# Fitting a minibinder to a metallo-beta-lactamase domain

How does a small protein cover an oily patch while satisfying the polar groups around it? This site, on a metallo-beta-lactamase domain-containing protein from Alphaproteobacteria, mixes leucine, methionine and phenylalanine with acidic loops and asparagines, whose bonds to water are costly to break. All structures and binding effects described here are inferred by computation, not observed in experiments.

Target sequence: MGEDGAAAGGKYAKLRRREEEARNMNPTEAPKPGFGLQMKGPEVDGHSGVPETVPMEPLKVCFDRQAGNMTVIPLTDGYLDPGFKFLRDIPDENIQLLLKMGHRDGPPRASVNAYAIRVEGKIYLIDTGSGDTMGPTCGRLFESMKAAGMNPAEVEMIMLTHVHPDHSNGLIDLQTGVRMFPNADILLHEKELAHWFDDGEMARADERARVRYFEMGRRQLQPYIDAGRVRTFTEGEILPGIAAVPCPGHTPGHTAYQIGFGPGAILVWGDTVHVQEVQLPFPDVTVIFDWTPEDARASRRKLIEKVVTEGLTVAGAHLHFPGFGNIARNGAGYRLVQKPELLDM

Starting minibinder, 92 residues: MTQEEADELLIQLIDEVVKVMDKFKPTDKMKVMEAIVEDKDGNLIKVKVYFLAVAKKVRYVVLFTDENGKEDIPYYDKKLVRKLYKIKKARE

Predicted starting complex, target first:
């Protein structure tokens, strides 16, 4: 018999150990998350295709979030279903428990969020969604922009957090090769551009990564390069009131963008966190798409601490739409604090 | 629940929690302990304590006060559990 709480003095604690089997963590042979599975998207053109009459998901538009003299508007691209195996070194049953604690059924689902910035009559954009490259559950950025009263031709600047299909693949119309943002300059970290155009790195990648990331990333960026519209930075203030905060590891040049300064600032942090129910309580958990998992983990911890200590609002590409929140310490980890109006559509 | 409230609940169980945690290997499946503890108002409440491994090295203790879980429930790593153990021993 275990300890019955005698040391607790008058406590009525009873200790009972049970081995809890994962509920719904593996009820069927769910697709294993892998480098190629998430990046493939649904089997649209190989097996079922996209039905002509598939209903469009309702667009979710949240109220504007003010950051100094700038307004940050969340724009949904939709969602992705990366599955349980997306997360490294954590059993499916533990992921399922953590999702349940966040009031969600598994397997993991990730919003795909981009963010527009209105400033002095200008429009900037952070990331461009997936275009039509990741299946029917996403690729809705332009519908979101239209619903928010924004024309892609009005976008003057696009800041990429990194070059992955769900962030950069709205840059061109794949059928025509035409720039979807004809008047925009593209800003990204110099190491991000160098990485995706490095033939040696491409040769070391497996075939799926070569096609889906290197070749597609080059294809998306090349028309802007040809037009002389791609600019790089290293760090610090890159536009008035906007600072680039490098946070490498997920990709070599992964970058967060701080909008405004002081307590009202917003940190648009890209893929720092992919599954908020797991990686905020347990920041050490990495994902299979991290190029350098150890660096990604270190960057995640550094950015979370920055958000907490400086009192910033976070805007995350894969936090549940609209992806805004504050971060509070919670025991050995963290939690996202969101206001009701940010969660309700 | 506040961190302080959760700490006081876990302290009531800390001797058994440490025993389980010290034997819990990173490769073990999740384990659940059920207990009855006294809350800050003197009420007897049922709690579940989950033991799980994350990232191949970290043993965590997660305290639930009911089946549905609650927002703001703190997560405890080995260091925090050890800190509570020392606090309990100092009170004795």
């Amino acid at each position: 018999m275990g300890e019955d709480g005698a040391a607790a003095g008058g406590k009525y604690a009873k200790l009972r150990r049970r081995e809890e089997e994962a509920r719904n963590m593996n009820p069927t042979e769910a697709p294993k998350p892998g480098f190629g599975l998430q990046m493939k998207g649904p089997e649209v053109d190989g097996h079922s295709g996209v039905p002509e009459t598939v209903p469009m998901e309702p667009l979710k538009v949240c109220f504007d979030r003010q950051a100094g003299n700038m307004t940050v508007i969340p724009l949904t691209d939709g969602y992705l279903d990366p599955g349980f195996k997306f997360l490294r070194d954590i059993p499916d049953e533990n992921i399922q428990l953590l999702l349940k604690m966040g009031h969600r059924d598994g397997p993991p689902r990730a919003s795909v969020n981009a963010y527009a910035i209105r400033v002095e009559g200008k429009i900037y954009l952070i990331d461009t969604g997936s275009g039509d490259t990741m299946g029917p559950t996403c690729g809705r950025l332009f519908e979101s922009m239209k619903a928010a009263g924004m024309n892609p031709a009005e976008v003057e600047m696009i800041m990429l957090t990194h070059v992955h299909p769900d962030h950069s693949n709205g840059l061109i119309d794949l059928q025509t090769g035409v720039r979807m943002f004809p008047n925009a300059d593209i800003l990204l970290h110099e190491k991000e551009l160098a990485h995706w155009f490095d033939d040696g790195e491409m040769a070391r990648a497996d075939e799926r990564a070569r096609v889906r990331y290197f070749e597609m990333g080059r294809r998306q960026l090349q028309p802007y390069i040809d037009a002389g519209r791609v600019r790089t930075f290293t760090e610090g203030e890159i536009l008035p009131g906007i600072a680039a905060v490098p946070c490498p590891g997920h990709t070599p040049g992964h970058t967060a963008y701080q909008i405004g300064f002081g307590p009202g600032a917003i940190l648009v942090w890209g893929d720092t966190v992919h599954v908020q129910e797991v990686q905020l309580p347990f920041p050490d958990v990495t994902v299979i798409f991290d190029w350098t998992p150890e660096d990604a983990r270190a960057s995640r911890r550094k950015l979370i601490e920055k958000v907490v200590t400086e009192g910033l609002t976070v805007a995350g590409a894969h936090l549940h739409f609209p992806g805004f929140g504050n971060i509070a310490r919670n025991g050995a980890g963290y939690r996202l604090v969101q206001k009701p109006e940010l969660l309700d559509m | 629940m506040t961190q302080e409230e959760a700490d006081e609940l876990l302290i009531q169980l800390i001797d058994e929690v440490v025993k389980v945690m010290d034997k819990f290997k990173p490769t073990d499946k999740m384990k659940v302990m059920e207990a009855i503890v006294e809350d800050k108002d003197g009420n007897l409440i049922k709690v579940k304590v989950y033991f799980l491994a994350v990232a191949k090295k970290v043993r965590y203790v997660v305290l639930f006060t009911d089946e549905n879980g609650k927002e703001d429930i703190p997560y405890y790593d080995k260091k925090l559990v050890r800190k509570l153990y020392k606090i309990k021993k100092a009170r004795e």

Each mutant is made from the best design so far and compared with it.

## The binder's sheet

Binder Ile36 rests against target Tyr12, and binder Leu52 against target Asn94. With I36A and L52H, is binding tightened or loosened?

Prediction: Greatly loosened, by the look of it, and no reliable binding arrangement emerges. Alanine may be too short to reach Tyr12, or histidine may fit poorly beside Asn94. The starting design stays.

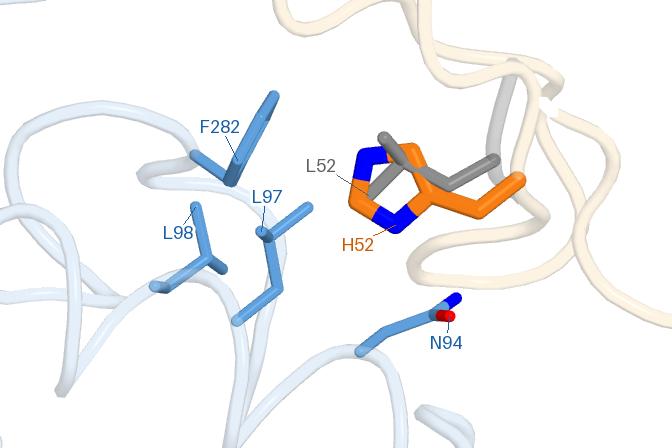
L52H overlaid on the earlier pose, with the old side chain gray, the new one orange, and target Asn94, Leu97, Leu98 and Phe282 blue. Here and below, any dashes link polar atoms that lie close in one sampled model; some don't hold up in repeat predictions, and the text doesn't count them.

Binder Asp15, in helix 1, and Val32, in strand 1, make no lasting contact with the target. Do D15T and V32F improve binding?

Prediction: No, they make it much worse, and the binder cannot be placed with confidence. Interface contacts do not explain this, though the binder's own fold might be disturbed.

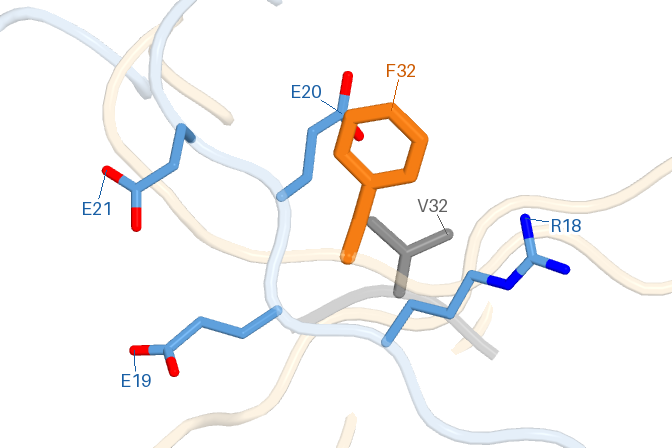
V32F overlaid on the earlier pose, with target Arg18, Glu19, Glu20 and Glu21.

Binder Ala55, in a loop, shares a backbone hydrogen bond with target Asp89, while binder Asp72, in strand 4, forms a salt bridge with target Arg335. What happens when the binder carries A55V and D72N?

Prediction: Binding probably deteriorates sharply, leaving no trustworthy pose. Neutral asparagine cannot form the salt bridge, and branched valine may strain the loop. Either could be responsible.

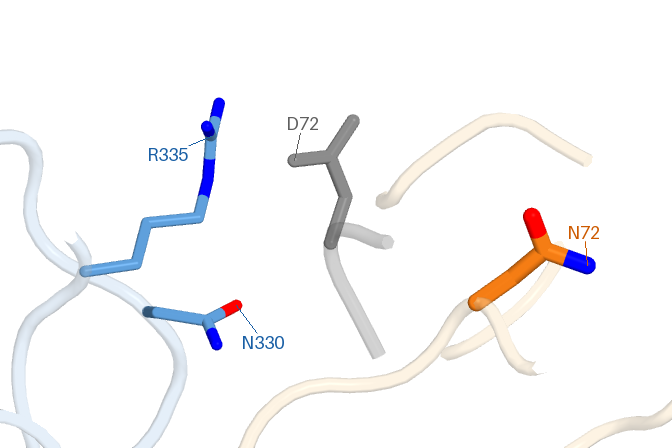
D72N overlaid on the earlier pose, with target Asn330 and Arg335.

Binder Val62, in strand 3, touches target Met101, and binder Tyr76, in strand 4, grazes target Ala332. What do V62F and Y76L do to affinity?

Prediction: Nothing meaningful, and neither is kept. Leu76 still grazes Ala332. The binder shifts and Phe62 leaves Met101, but binder Val61 takes over there, while binder Arg59 replaces Tyr60 against target Phe282. These exchanges may offset the lost contacts.

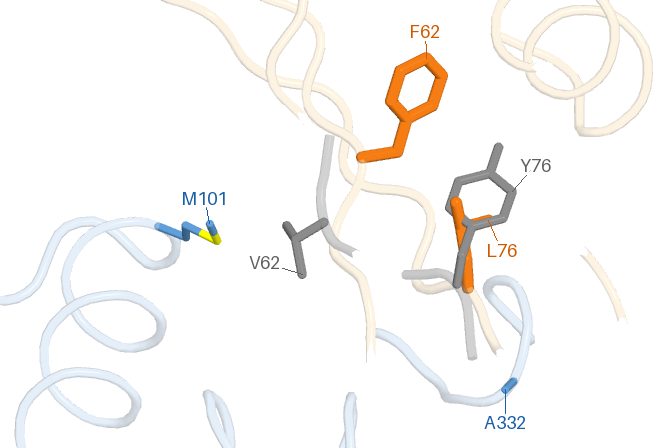
Y76L and V62F, with target Met101 and Ala332.

Binder Leu13, in helix 1, brushes target Ala13, and the backbone of binder Ile73, in strand 4, hydrogen-bonds to target Asn330. How should L13I with I73V compare with the best design so far?

Prediction: Binding is likely much improved, and both mutations are carried forward. Ile13 has no lasting target contact, while Val73 keeps the hydrogen bond and gains target Met101. In the shifted pose, binder Lys29 reaches target Pro91, Glu93 and Asn94, although binder Lys56 loses its salt bridge to target Asp89. The smaller valine may let the sheet settle better, but its effect is not isolated.

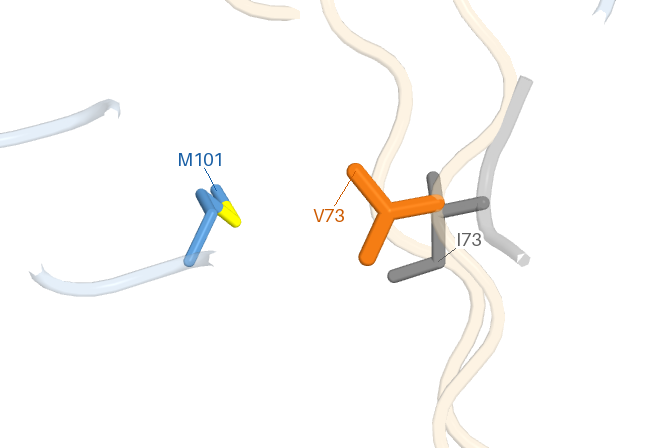
I73V, with target Met101.

## Around target Asn94 and Phe282

Binder Lys29 lies in a loop against target Pro91 and Glu93, its backbone bonded to Asn94. Binder Tyr50, in strand 2, covers target Leu97 and Met101. With K29R and Y50L, is binding tightened or loosened?

Prediction: Loosened a great deal, it seems, with no dependable pose. Leucine may cover the oily patch less fully than a ring, or arginine's broad tip may crowd the loop.

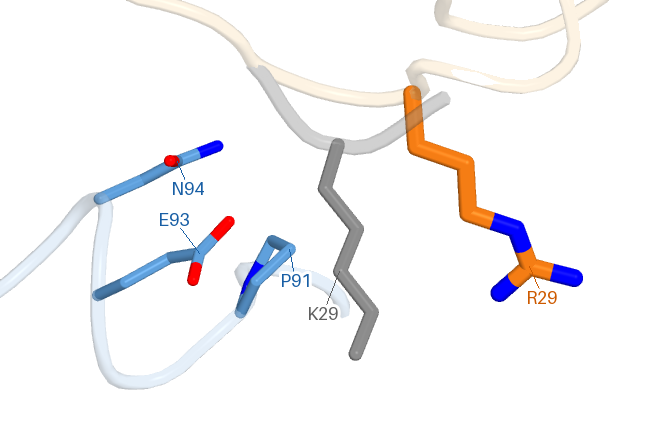
K29R overlaid on the earlier pose, with target Pro91, Glu93 and Asn94.

Binder Arg59, in strand 3, leans on target Phe282 and forms a salt bridge with target Asp284. Does R59K improve binding?

Prediction: No, it makes binding far worse. Lysine holds neither partner, the binder moves, and its Lys29 contacts disappear too. Positive charge alone appears insufficient. Arginine's flat guanidinium group can lie against a ring while bonding to a carboxylate, which probably suits this spot.

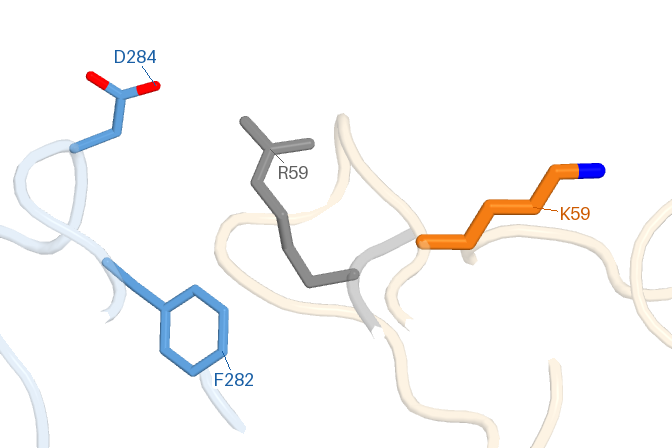
R59K, with target Phe282 and Asp284.

Binder Lys29 meets target Pro91, Glu93 and Asn94. Binder Tyr75, in strand 4, touches target Pro281 and Asn330 and pairs its backbone with that of Ala332. What happens to binding with K29L and Y75F?

Prediction: It probably deteriorates badly. Leu29 keeps Pro91 and Asn94 but loses Glu93, and binder Met30 and Tyr50 lose hydrophobic contacts. Phe75, however, adds target Leu98, Met101 and Phe282, so the contacts give no clear explanation. The lysine's charge or the tyrosine's hydroxyl may matter.

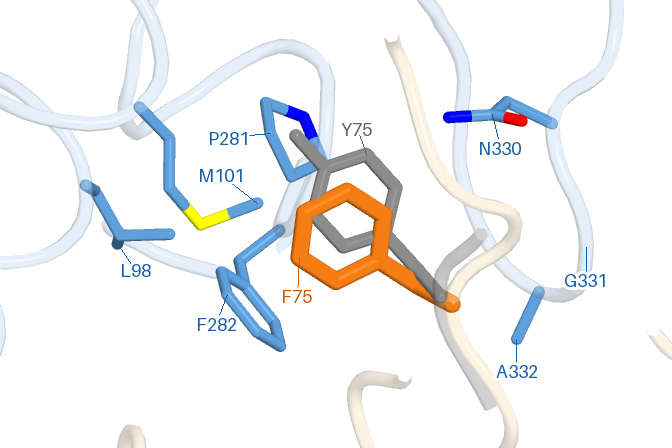
Y75F, with target residues including Leu98, Met101, Pro281, Phe282 and Asn330.

Binder Tyr60, in strand 3, only skims target Phe282, whereas binder Val73 touches target Met101 and bonds to Asn330. What do Y60R and V73A do to affinity?

Prediction: They lower it steeply, and no convincing complex forms. Alanine may be too small to cover Met101, and arginine may unsettle the binder's sheet.

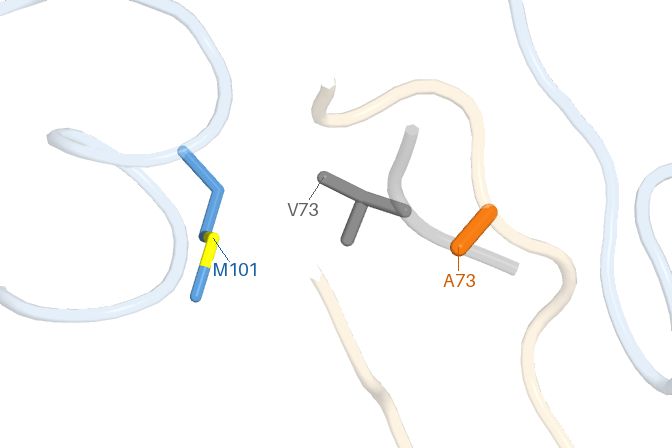
V73A overlaid on the earlier pose, with target Met101.

Binder Lys29 contacts target Pro91, Glu93 and Asn94, and its loop neighbour Met30 lies across target Glu93, Asn94 and Leu97. What is the expected outcome of K29S with M30G?

Prediction: Binding is likely impaired. The pose shifts, and Ser29 hydrogen-bonds to Asn94 while Gly30 loses hold of the target. The trimmed loop probably buries less surface and may be floppier.

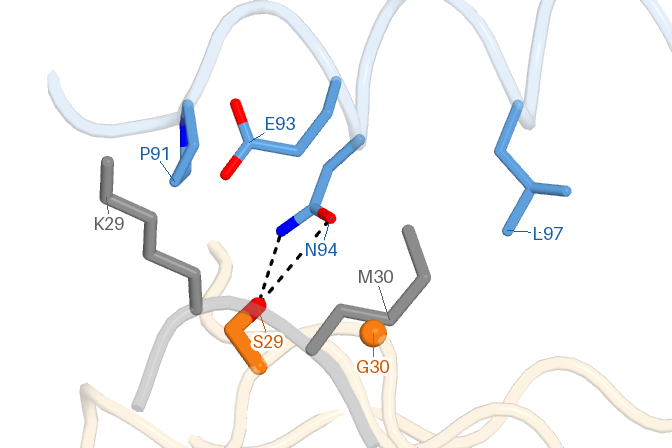
K29S and M30G, with target Pro91, Glu93, Asn94 and Leu97.

## The binder's periphery and contact strands

Binder Lys19, in helix 1, and Met33, in strand 1, have no regular partner on the target. With K19E and M33L, is binding tightened or loosened?

Prediction: Tightened, by the look of it, and this mutant becomes the best design so far. Neither new residue engages the target, so contacts do not explain the gain. An effect on the binder's fold or overall charge is possible.

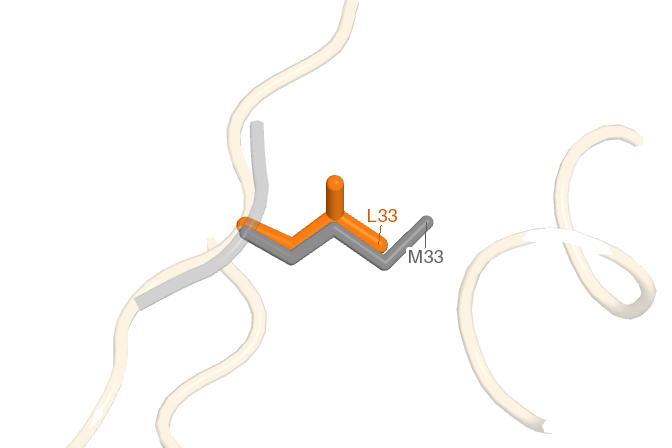
M33L, with no target residue near enough to be drawn.

Binder Lys56, in a loop, rests on target Asp89. Binder Tyr75 now touches target Pro281, Phe282 and Asn330, with its backbone bonded to Ala332. Do K56R and Y75H improve binding?

Prediction: No, they make it much worse. The binder shifts, Arg56 scarcely reaches Asp89, and His75 loses Asn330 while keeping its other partners. The smaller, more polar ring may fill this space less well, though either mutation could carry the cost.

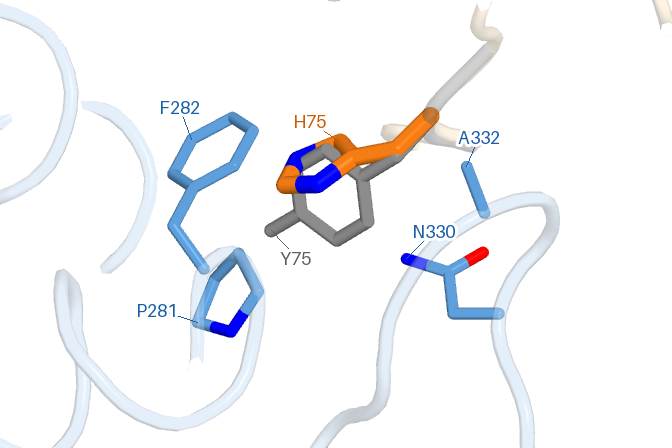
Y75H, with the old binder overlaid on the new pose beside target Pro281, Phe282, Asn330 and Ala332.

Binder Val54, in strand 2, sits against target Ile90 and Phe282, and binder Tyr75 against target Pro281, Phe282 and Asn330. What happens when the binder carries V54E and Y75M?

Prediction: Binding probably deteriorates severely, and the binder's placement becomes uncertain. Burying glutamate among hydrophobic groups is likely costly, and flexible methionine may be a poor substitute for a flat ring.

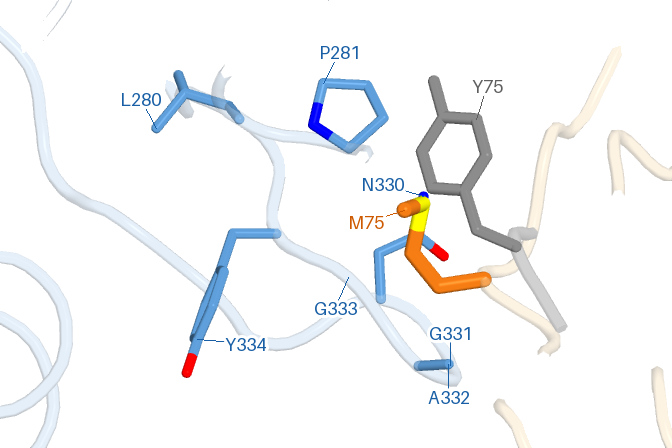
Y75M overlaid on the earlier pose, with target residues including Pro281, Asn330, Ala332 and Tyr334.

Binder Pro74, in strand 4, makes only glancing contact with target Asn330. What does P74R do to affinity?

Prediction: It raises affinity greatly, and the mutation is kept. Arg74 itself still only grazes Asn330, but as the pose shifts, binder Tyr75 gains a backbone hydrogen bond to that residue. Binder Val61 also gains target Leu97, while binder Tyr50 leaves target Met101. Proline lacks a backbone NH and distorts strands, so its removal may help this strand align with the target.

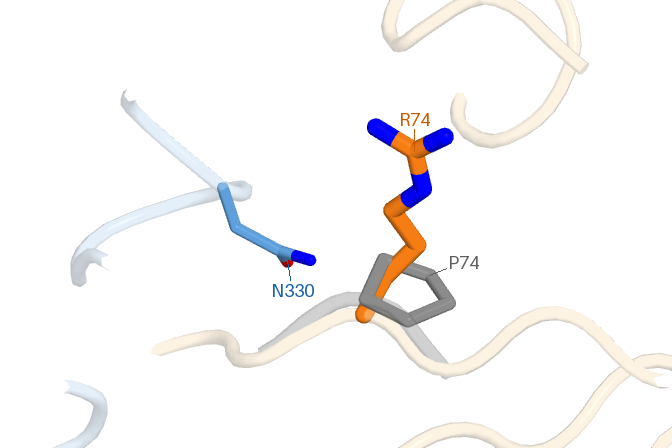
P74R, with the old binder overlaid on the new pose beside target Asn330.

Binder Leu52 touches target Asn94, and binder Arg59 holds target Phe282 and Asp284. How should L52H with R59M compare with the best design so far?

Prediction: Binding is likely much impaired. His52 hydrogen-bonds to Asn94 and reaches target Leu97, but binder Met30 loses Asn94. Met59 keeps Phe282 without the salt bridge. That loss, shared with R59K, is a plausible cause, although L52H also appeared in an earlier poor mutant.

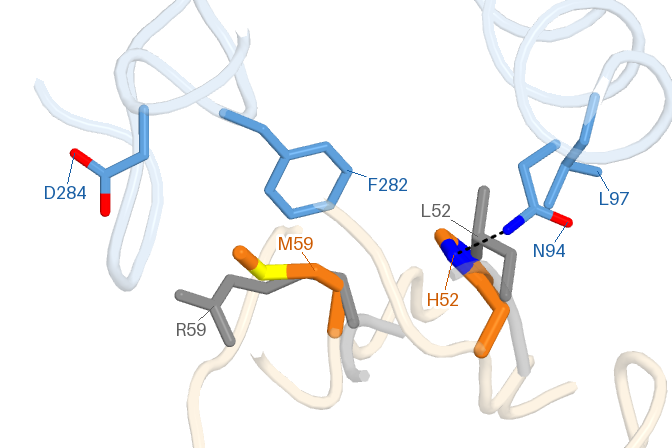
L52H and R59M, with target Asn94, Leu97, Phe282 and Asp284.

Binder Val32, in strand 1, has no consistent contact with the target. With V32S, is binding tightened or loosened?

Prediction: Seemingly neither, so valine stays. The pose shifts, but Ser32 likewise finds no partner. This position appears to tolerate a small polar side chain.

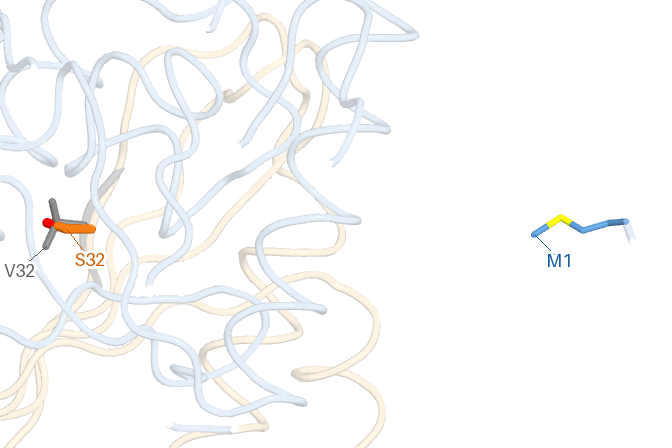
V32S, with target Met1.

## The whole interface

The best design overall carries L13I, K19E, M33L, I73V and P74R. It is predicted to bind far better than the starting design, with a confidently modelled interface.

Final sequence: MTQEEADELLIQIIDEVVEVMDKFKPTDKMKVLEAIVEDKDGNLIKVKVYFLAVAKKVRYVVLFTDENGKEDVRYYDKKLVRKLYKIKKARE

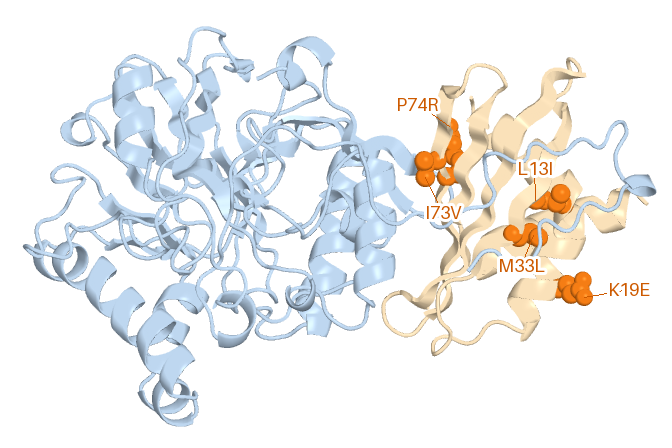
The whole final complex, with the target pale blue, the binder pale orange, and side chains that differ from the start as orange spheres.

What does this target want from a binder? The predictions favor hydrophobic cover, with binder Met30, Tyr50, Val61, Leu63 and Val73 over the target's Leu97 and Met101 patch, and binder Val54 against target Ile90 and Phe282. Backbone hydrogen bonds border this cover, running from binder Ala53 and Ala55 to target Asn94 and Asp89, and from binder Val73 and Tyr75 to the target's Asn330 to Ala332 segment.

The clearest preferences are for arginine at binder position 59, engaging both target Phe282 and Asp284, and for arginine over proline at 74, probably for the backbone's sake. Lysine at 59 is best avoided. Paired mutations give less certain advice: keep tyrosine at 75 and leucine at 52, and avoid a charge at 54 or very small residues at 30 and 73.